# Tuning a minibinder against a tRNA methyltransferase

The starting design is a 68-residue minibinder with two main helices and no reliably predicted position on its target, bacterial tRNA (cytidine(34)-2'-O)-methyltransferase. All structures and binding changes here are computed rather than measured.

Target sequence: MPAPCPLHIILYQPEIPPNTGNIVRLCRVTGATLHLIHPLGFSWDDKQLKRAGLDYWREVAIHHHDDWQEFHRAFNGRVLAATTKTERSLFEVRFQPGDGLLFGPESRGLPPEQIEGADSAFRIPMVDDVRSLNLSSAAAVGLYTAWHQLGGV

Starting design: QKLSPGDPEFRRRYAARGQAPNREARAEVRRLREENGGTFSPEQREELRAIKRRNEAEVDRIYDELAQ

Computed backbone of the complex, before any changes:
Amino acid sequence: MPAPCPLHIILYQPEIPPNTGNIVRLCRVTGATLHLIHPLGFSWDDKQLKRAGLDYWREVAIHHHDDWQEFHRAFNGRVLAATTKTERSLFEVRFQPGDGLLFGPESRGLPPEQIEGADSAFRIPMVDDVRSLNLSSAAAVGLYTAWHQLGGV
Amino acid sequence: QKLSPGDPEFRRRYAARGQAPNREARAEVRRLREENGGTFSPEQREELRAIKRRNEAEVDRIYDELAQ
């Protein structure tokens, strides 16, 4: 069995409970740490958590942050923003243990301020003229690419 | 010393050597933010981009040195 993934997933103002639920499950199976930067587009309560399939969230390291400034002050790793606003491919990134992969709200992606506030940025390559990858798919692709590069799996 | 990127020793050395440059770059960004009361001026945004490019280049350099 591999050691827990030494990486972080950071969701900036996520909006859709099932996407966050899938990412909590991703963190559960990998051992990665999850950060949620508020406000969320949904309530973090027992009913919403059950509907999102989050009965096991207590087994995941989840940190809630009131806003970007609080997160950035508290987080000691490198922050890498997932965005279409850069030419650097996910597969060109040299990952480090403790890196955090930052993803934006489903409806609009990361705002310019959060991209500028990150330490680096990467793009997940896609074919032309398509909608962006689903948030939970992007998180999984990014996390496993980084984890594999670090020799965890 | 030349190591394969798949070698556990490469991974250990690469991880260890990358932490300080990343921490230093974040400290520079924090200083710029504090100088302007919590935001970035247009001039500081160009400096911010330069800090990020230098950090990315340093991390890549460390990787390439170990893989050679």

Each trial makes substitutions in the working design, the best so far, and is compared with it. Residues belong to the binder unless marked as the target's.

## Trial 1

Problem: R11 and Y14 lie in helix 1 and K52 in helix 2, with no dependable contacts. Does R11W/Y14W/K52Y hurt predicted binding?

Solution: Yes, it hurts. The large aromatic side chains leave the placement uncertain, so no contact explains the loss. The starting design stays.

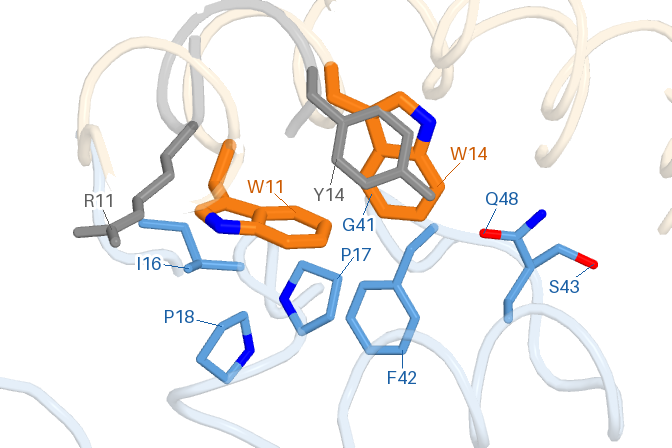
Y14W and R11W near target P17, P18, F42 and Q48, with the old binder laid onto the new pose, old side chains gray, new ones orange and target residues blue. Throughout, dashed lines are the polar contacts of just the one model drawn; the text follows the consensus of the predictions, so the two can differ.

## Trial 2

Problem: N22 and R30, in helix 1, have no assignable partners. Gain, loss or no change in predicted binding from N22Q/R30D?

Solution: Essentially no change. With one amide lengthened and one charge reversed, the binder still has no settled position. Neither substitution is kept.

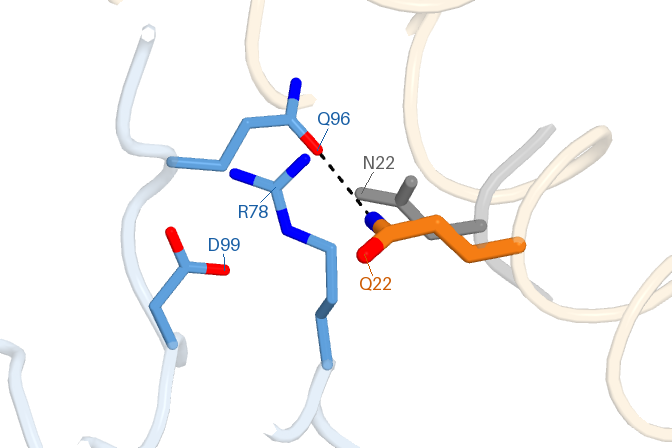
N22Q with target R78, Q96 and D99.

## Trial 3

Problem: R11, G18 and Q19, in helix 1, also lack trustworthy contacts. Would R11E/G18K/Q19E count as affinity-maturing?

Solution: No, it erodes predicted affinity and is dropped. The docking remains too uncertain to show why these charges do worse.

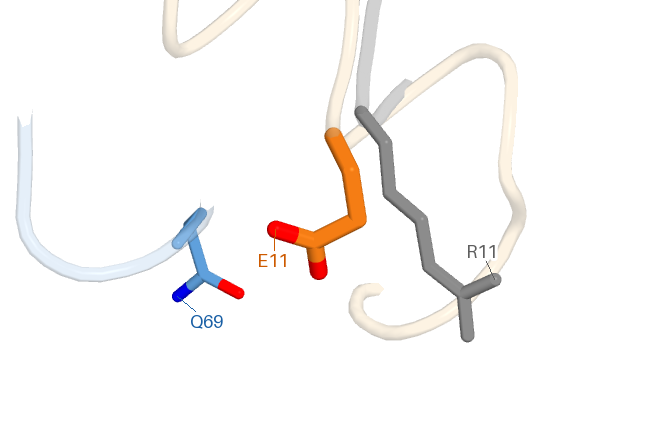
R11E near target Q69, with the old binder laid onto the new pose.

## Trial 4

Problem: E56 sits in helix 2, without an established partner. What does E56D do to affinity for the target?

Solution: It raises predicted affinity greatly, and the binder now takes a definite position. D56 rests against target R88, forms a salt bridge with it and hydrogen-bonds to target S120. Aspartate has glutamate's charge but one fewer methylene, so the likely benefit is a carboxylate held at a suitable distance with less flexibility. E56D enters the working design.

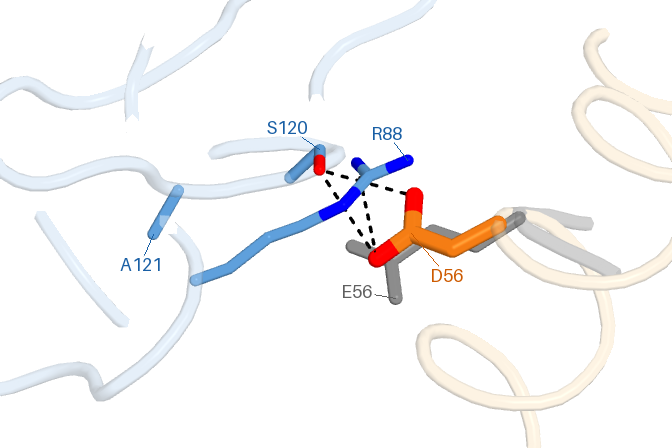
E56D with target R88, S120 and A121.

## Trial 5

Problem: N22 in helix 1 hydrogen-bonds to target Q96, and L48 in helix 2 lies against target E116. Would ordering N22W/L48N give a better binder?

Solution: Yes, a better one is predicted, and both substitutions are kept. W22 retains the hydrogen bond and spreads over target G77, R78 and D119, while N48 only grazes target E116. Elsewhere, R23 bonds to the backbone of target N76 and R26 meets target H72, though Y14 loses its bond to the backbone of target F95. The broad indole ring plausibly helps, but its effect is not separated from that of L48N.

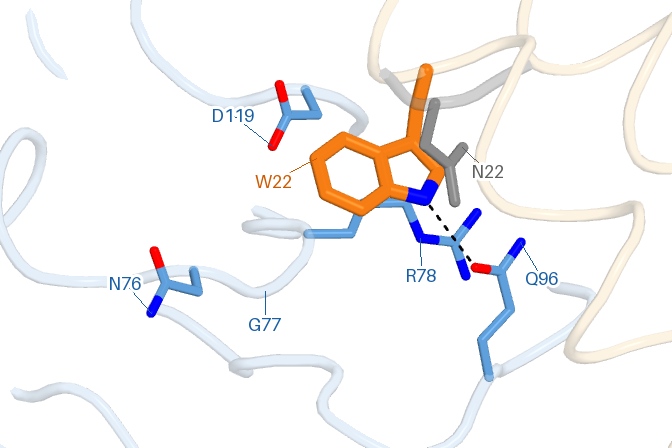
N22W with target N76, G77, R78, Q96 and D119.

## Trial 6

Problem: P21 in helix 1 makes no lasting contact, and V59 in helix 2 only brushes target R78, R94 and Q96. Is P21A/V59M predicted to strengthen or weaken binding?

Solution: It is predicted to strengthen it, and the pair is carried forward. M59 fits against target R78 and Q96, while A21 stays off the interface. The Y14 backbone, A15 and K52 gain contacts with target Q96, P97 and D119, respectively. G18 and W22 lose hydrogen bonds to target Q96, and R26 leaves target H72. Methionine may fill a gap, and replacing proline may steady the helix; either could contribute.

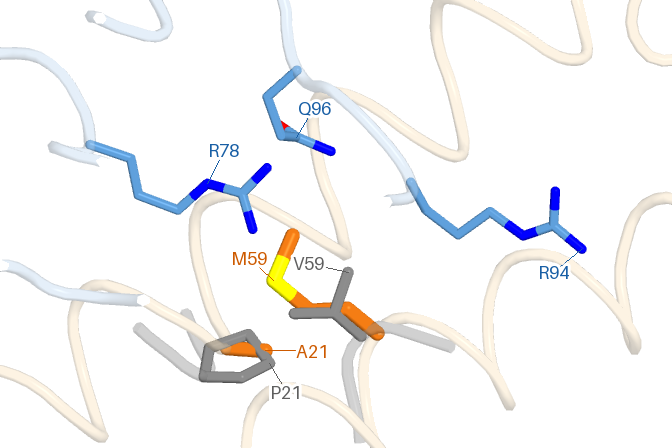
V59M and P21A with target R78, R94 and Q96.

## Trial 7

Problem: K2, in a loop, has no persistent partner, and Q19 in helix 1 bonds through its backbone to target Q96. Does K2R/Q19A hurt binding?

Solution: No, predicted binding is essentially unchanged. R2 remains free, and A19 makes the same backbone hydrogen bond, which suggests that the glutamine side chain adds little. The working design stands.

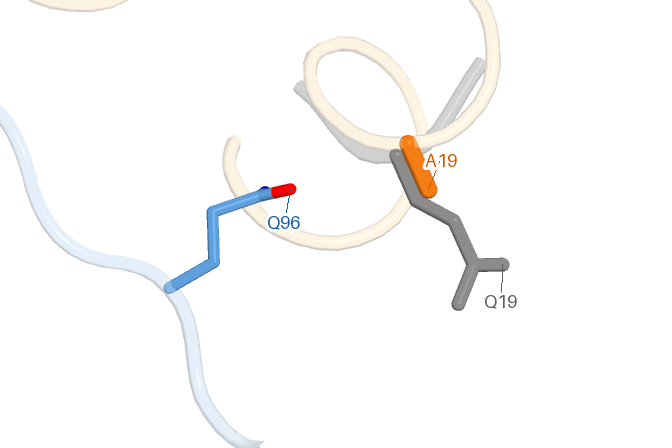
Q19A with target Q96.

## Trial 8

Problem: K2 is unengaged. In helix 1, R11 skims target L150 and G151, while R26 bonds to the backbone of target G77 and forms a salt bridge with target D119. Gain, loss or no change from K2R/R11Q/R26K?

Solution: A predicted gain, and all three are kept. Q11 hydrogen-bonds to the backbone of target Q149 and rests on target L150. K26 gives up the backbone bond but lies along target D119, preserving the salt bridge, and W22 settles against target Q96. Since R2 still has no steady contact, the helix substitutions are the likelier contributors, perhaps because shorter side chains fit more closely.

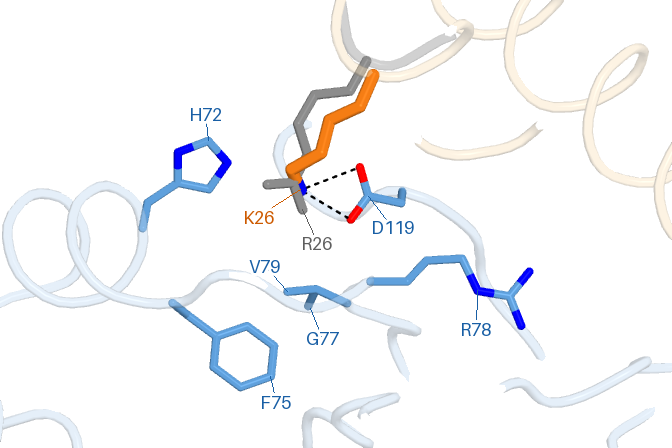
R26K with target H72, G77, R78 and D119.

## Trial 9

Problem: W22 covers target G77, R78 and Q96, hydrogen-bonding to the last. In helix 2, N48 grazes target E116 and Y63 leans on target R94. Would W22S/N48R/Y63W mature affinity?

Solution: No, predicted affinity falls sharply, and the set is discarded. R48 gains a salt bridge with target E116 and W63 adds contact with target Q149, but S22 scarcely reaches target R78. R23 and F40 also lose their contacts with target N76 and E116, respectively. Losing the ring at position 22 probably outweighs the additions, although no substitution is tested alone.

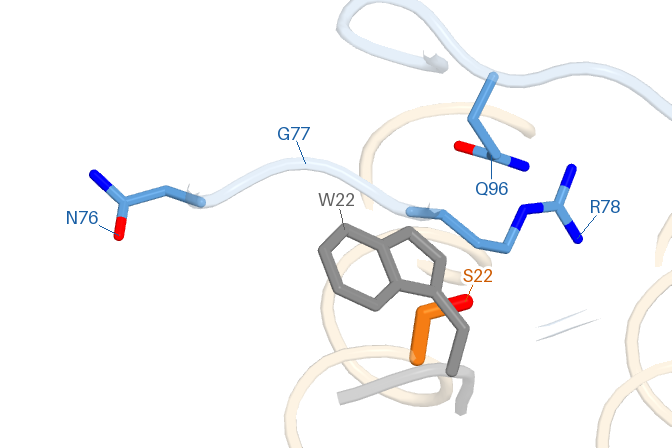
W22S with target N76, G77, R78 and Q96.

## Trial 10

Problem: In helix 1, Q11 engages target L150 and the backbone of target Q149, and A15 sits against target P97. What does Q11W/A15Q do to affinity?

Solution: It greatly reduces predicted affinity, so neither is kept. W11 touches target Q149 and L150 without the hydrogen bond, while Q15 adds a bond to the backbone of target P97. Packing is lost between W22 and target Q96 and between M59 and target R78, suggesting that the added bulk disturbs the fit farther along.

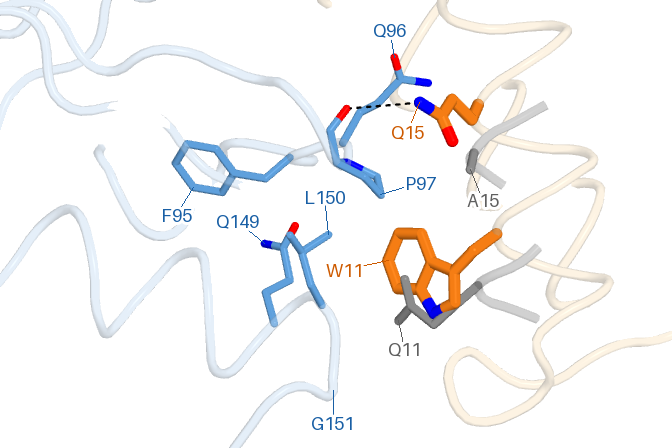
Q11W and A15Q with target Q96, P97, Q149 and L150.

## Trial 11

Problem: D56 links to target R88 and S120, and M59 lies against target R78 and Q96. Would ordering D56S/M59F give a better binder?

Solution: No, a far worse one is predicted, with no reliable placement, and it is set aside. Serine cannot form the salt bridge, which is a likely cause, though a rigid phenylalanine may also fit poorly.

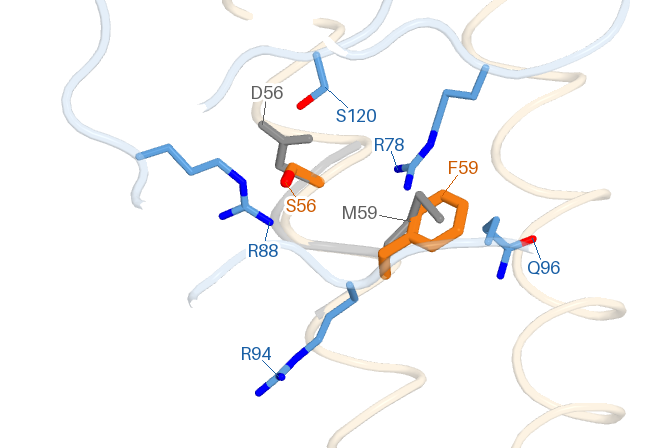
M59F and D56S with target R78, R88, Q96 and S120, the variant laid onto the earlier design's pose.

## Trial 12

Problem: Q11 bonds to the backbone of target Q149, Y14 touches and hydrogen-bonds to target R94 and Q96, and D56 holds target R88 and S120. Is Q11R/Y14F/D56Y predicted to strengthen or weaken binding?

Solution: It is predicted to weaken it greatly. R11 lies against target L150 and G151 without glutamine's hydrogen bond. F14, lacking the hydroxyl, loses the bond to the backbone of target R94. Y56 still touches target R88 but makes neither of aspartate's polar links. Together these losses probably outweigh gains such as a salt bridge from D60 to target R94. The working design stays.

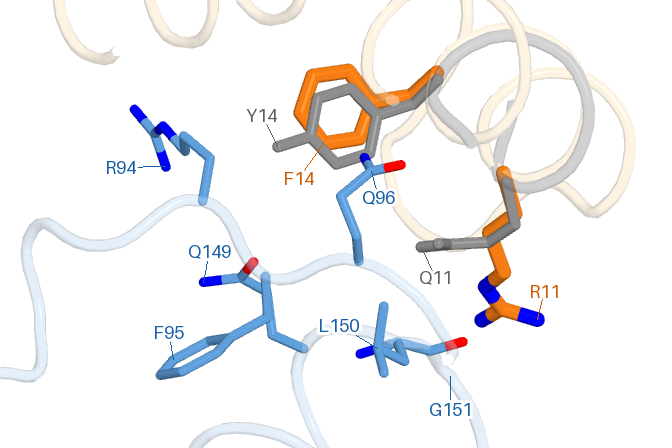
Y14F and Q11R with target R94, Q96, Q149, L150 and G151.

## Trial 13

Problem: G18 in helix 1 lightly contacts target Q96, and R45 in helix 2 forms a salt bridge with target E116. Does G18A/R45S hurt binding?

Solution: Yes, predicted binding suffers badly, and both are dropped. S45 makes only a hydrogen bond to target E116. A18 still just brushes target Q96, but Y14 and W22 each lose a contact with that residue, and A15 leaves target P97. The missing charge pair, crowding by the new methyl group, or both may be responsible.

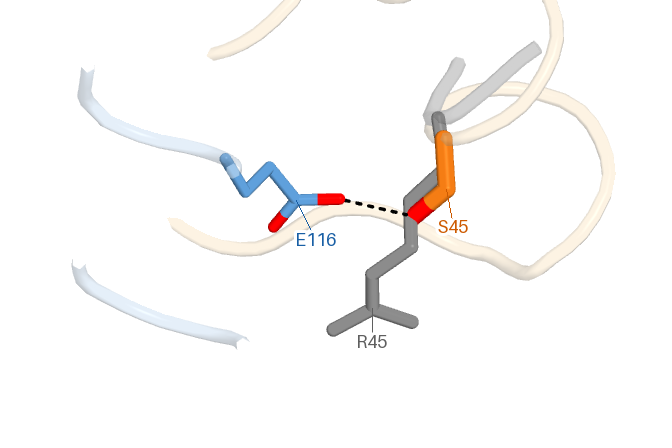
R45S with target E116.

## Trial 14

Problem: The Q19 backbone bonds to target Q96, and D56 pairs with target R88 and S120. Gain, loss or no change from Q19F/D56N?

Solution: A large predicted loss, so neither is kept. The binder no longer docks convincingly. Asparagine is about the size of aspartate but neutral, which points to the importance of the charge, although F19 may share the blame.

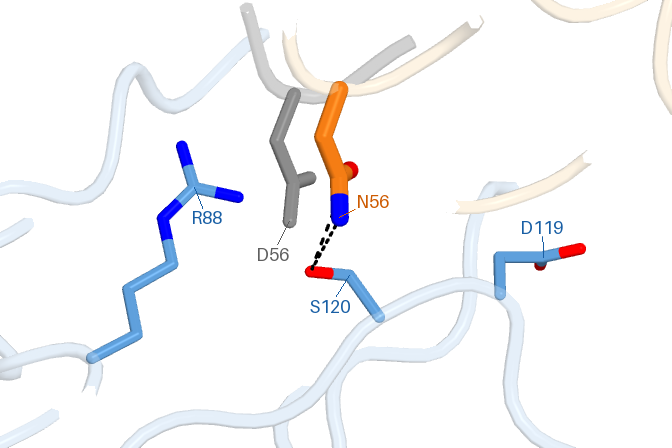
D56N with target R88, D119 and S120.

## Trial 15

Problem: F40, in the loop between the helices, rests on target E116, while D56 engages target R88 and S120. Would F40Y/D56A be affinity-maturing?

Solution: No, it severely erodes predicted affinity and is discarded. The placement again becomes uncertain. Removal of the carboxylate is the recurring suspect, but harm from the added hydroxyl at position 40 cannot be excluded.

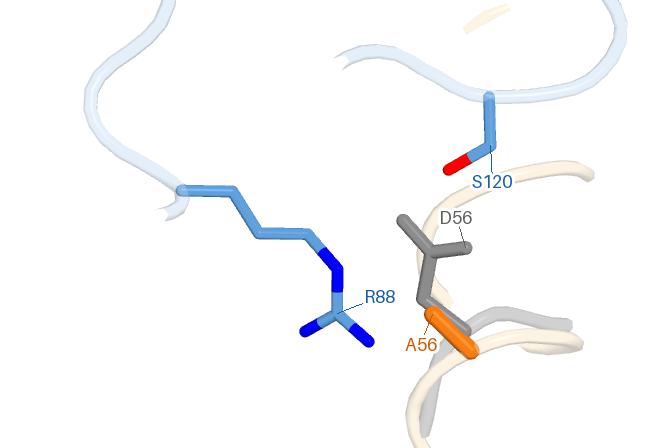
D56A with target R88 and S120, the variant laid onto the earlier design's pose.

## Trial 16

Problem: In helix 2, K52 bonds to the backbones of target E116 and A118 and lies on target D119, while D60 forms a salt bridge with target R88. What does K52W/D60N do to affinity?

Solution: It lowers predicted affinity steeply, and the working design stands. The binder shifts, with W52 against target R78, D119 and S120, and N60 hydrogen-bonded to target R94. Q11 and Y14 switch to neighbouring partners on the target backbone. The new contacts apparently cannot replace those of the two charged side chains.

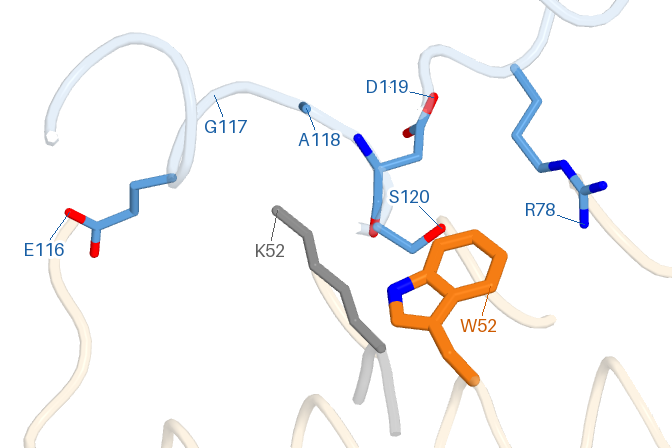
K52W with target R78, E116, A118, D119 and S120.

## The resulting design

The best design overall comes from trial 8. It carries K2R/R11Q/P21A/N22W/R26K/L48N/E56D/V59M, has a confidently modelled interface and is predicted to bind far better than the start.

Final design: QRLSPGDPEFQRRYAARGQAAWREAKAEVRRLREENGGTFSPEQREENRAIKRRNDAEMDRIYDELAQ

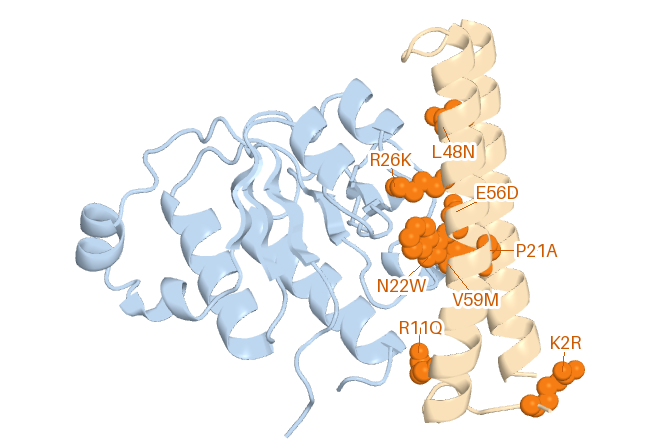
The whole final complex, with the target pale blue, the binder pale orange and side chains that differ from the start as orange spheres.

## What this target wants

The predictions most clearly favor aspartate at position 56, facing target R88 and S120. Glutamate does far worse, as does every variant with serine, tyrosine, asparagine or alanine there, though those four carry other substitutions too.

Along helix 1, the favored designs offer hydrogen bonds to the target backbone from Q11, Y14 and R23, small residues at 15 and 18, and a broad ring at 22 over target G77, R78 and Q96. Flexible M59 meets the same patch from helix 2, while aromatic F40 and Y63 rest on target E116 and R94. Complementary charges complete the interface: K26 with target D119, R45 with target E116, D60 with target R88 and D64 with target R94, alongside backbone bonds from K52.

With the caution that these lessons come from combined substitutions, the predictions favor keeping those charges, and avoiding a small residue at 22 or extra bulk at 11, 15, 18 and 52.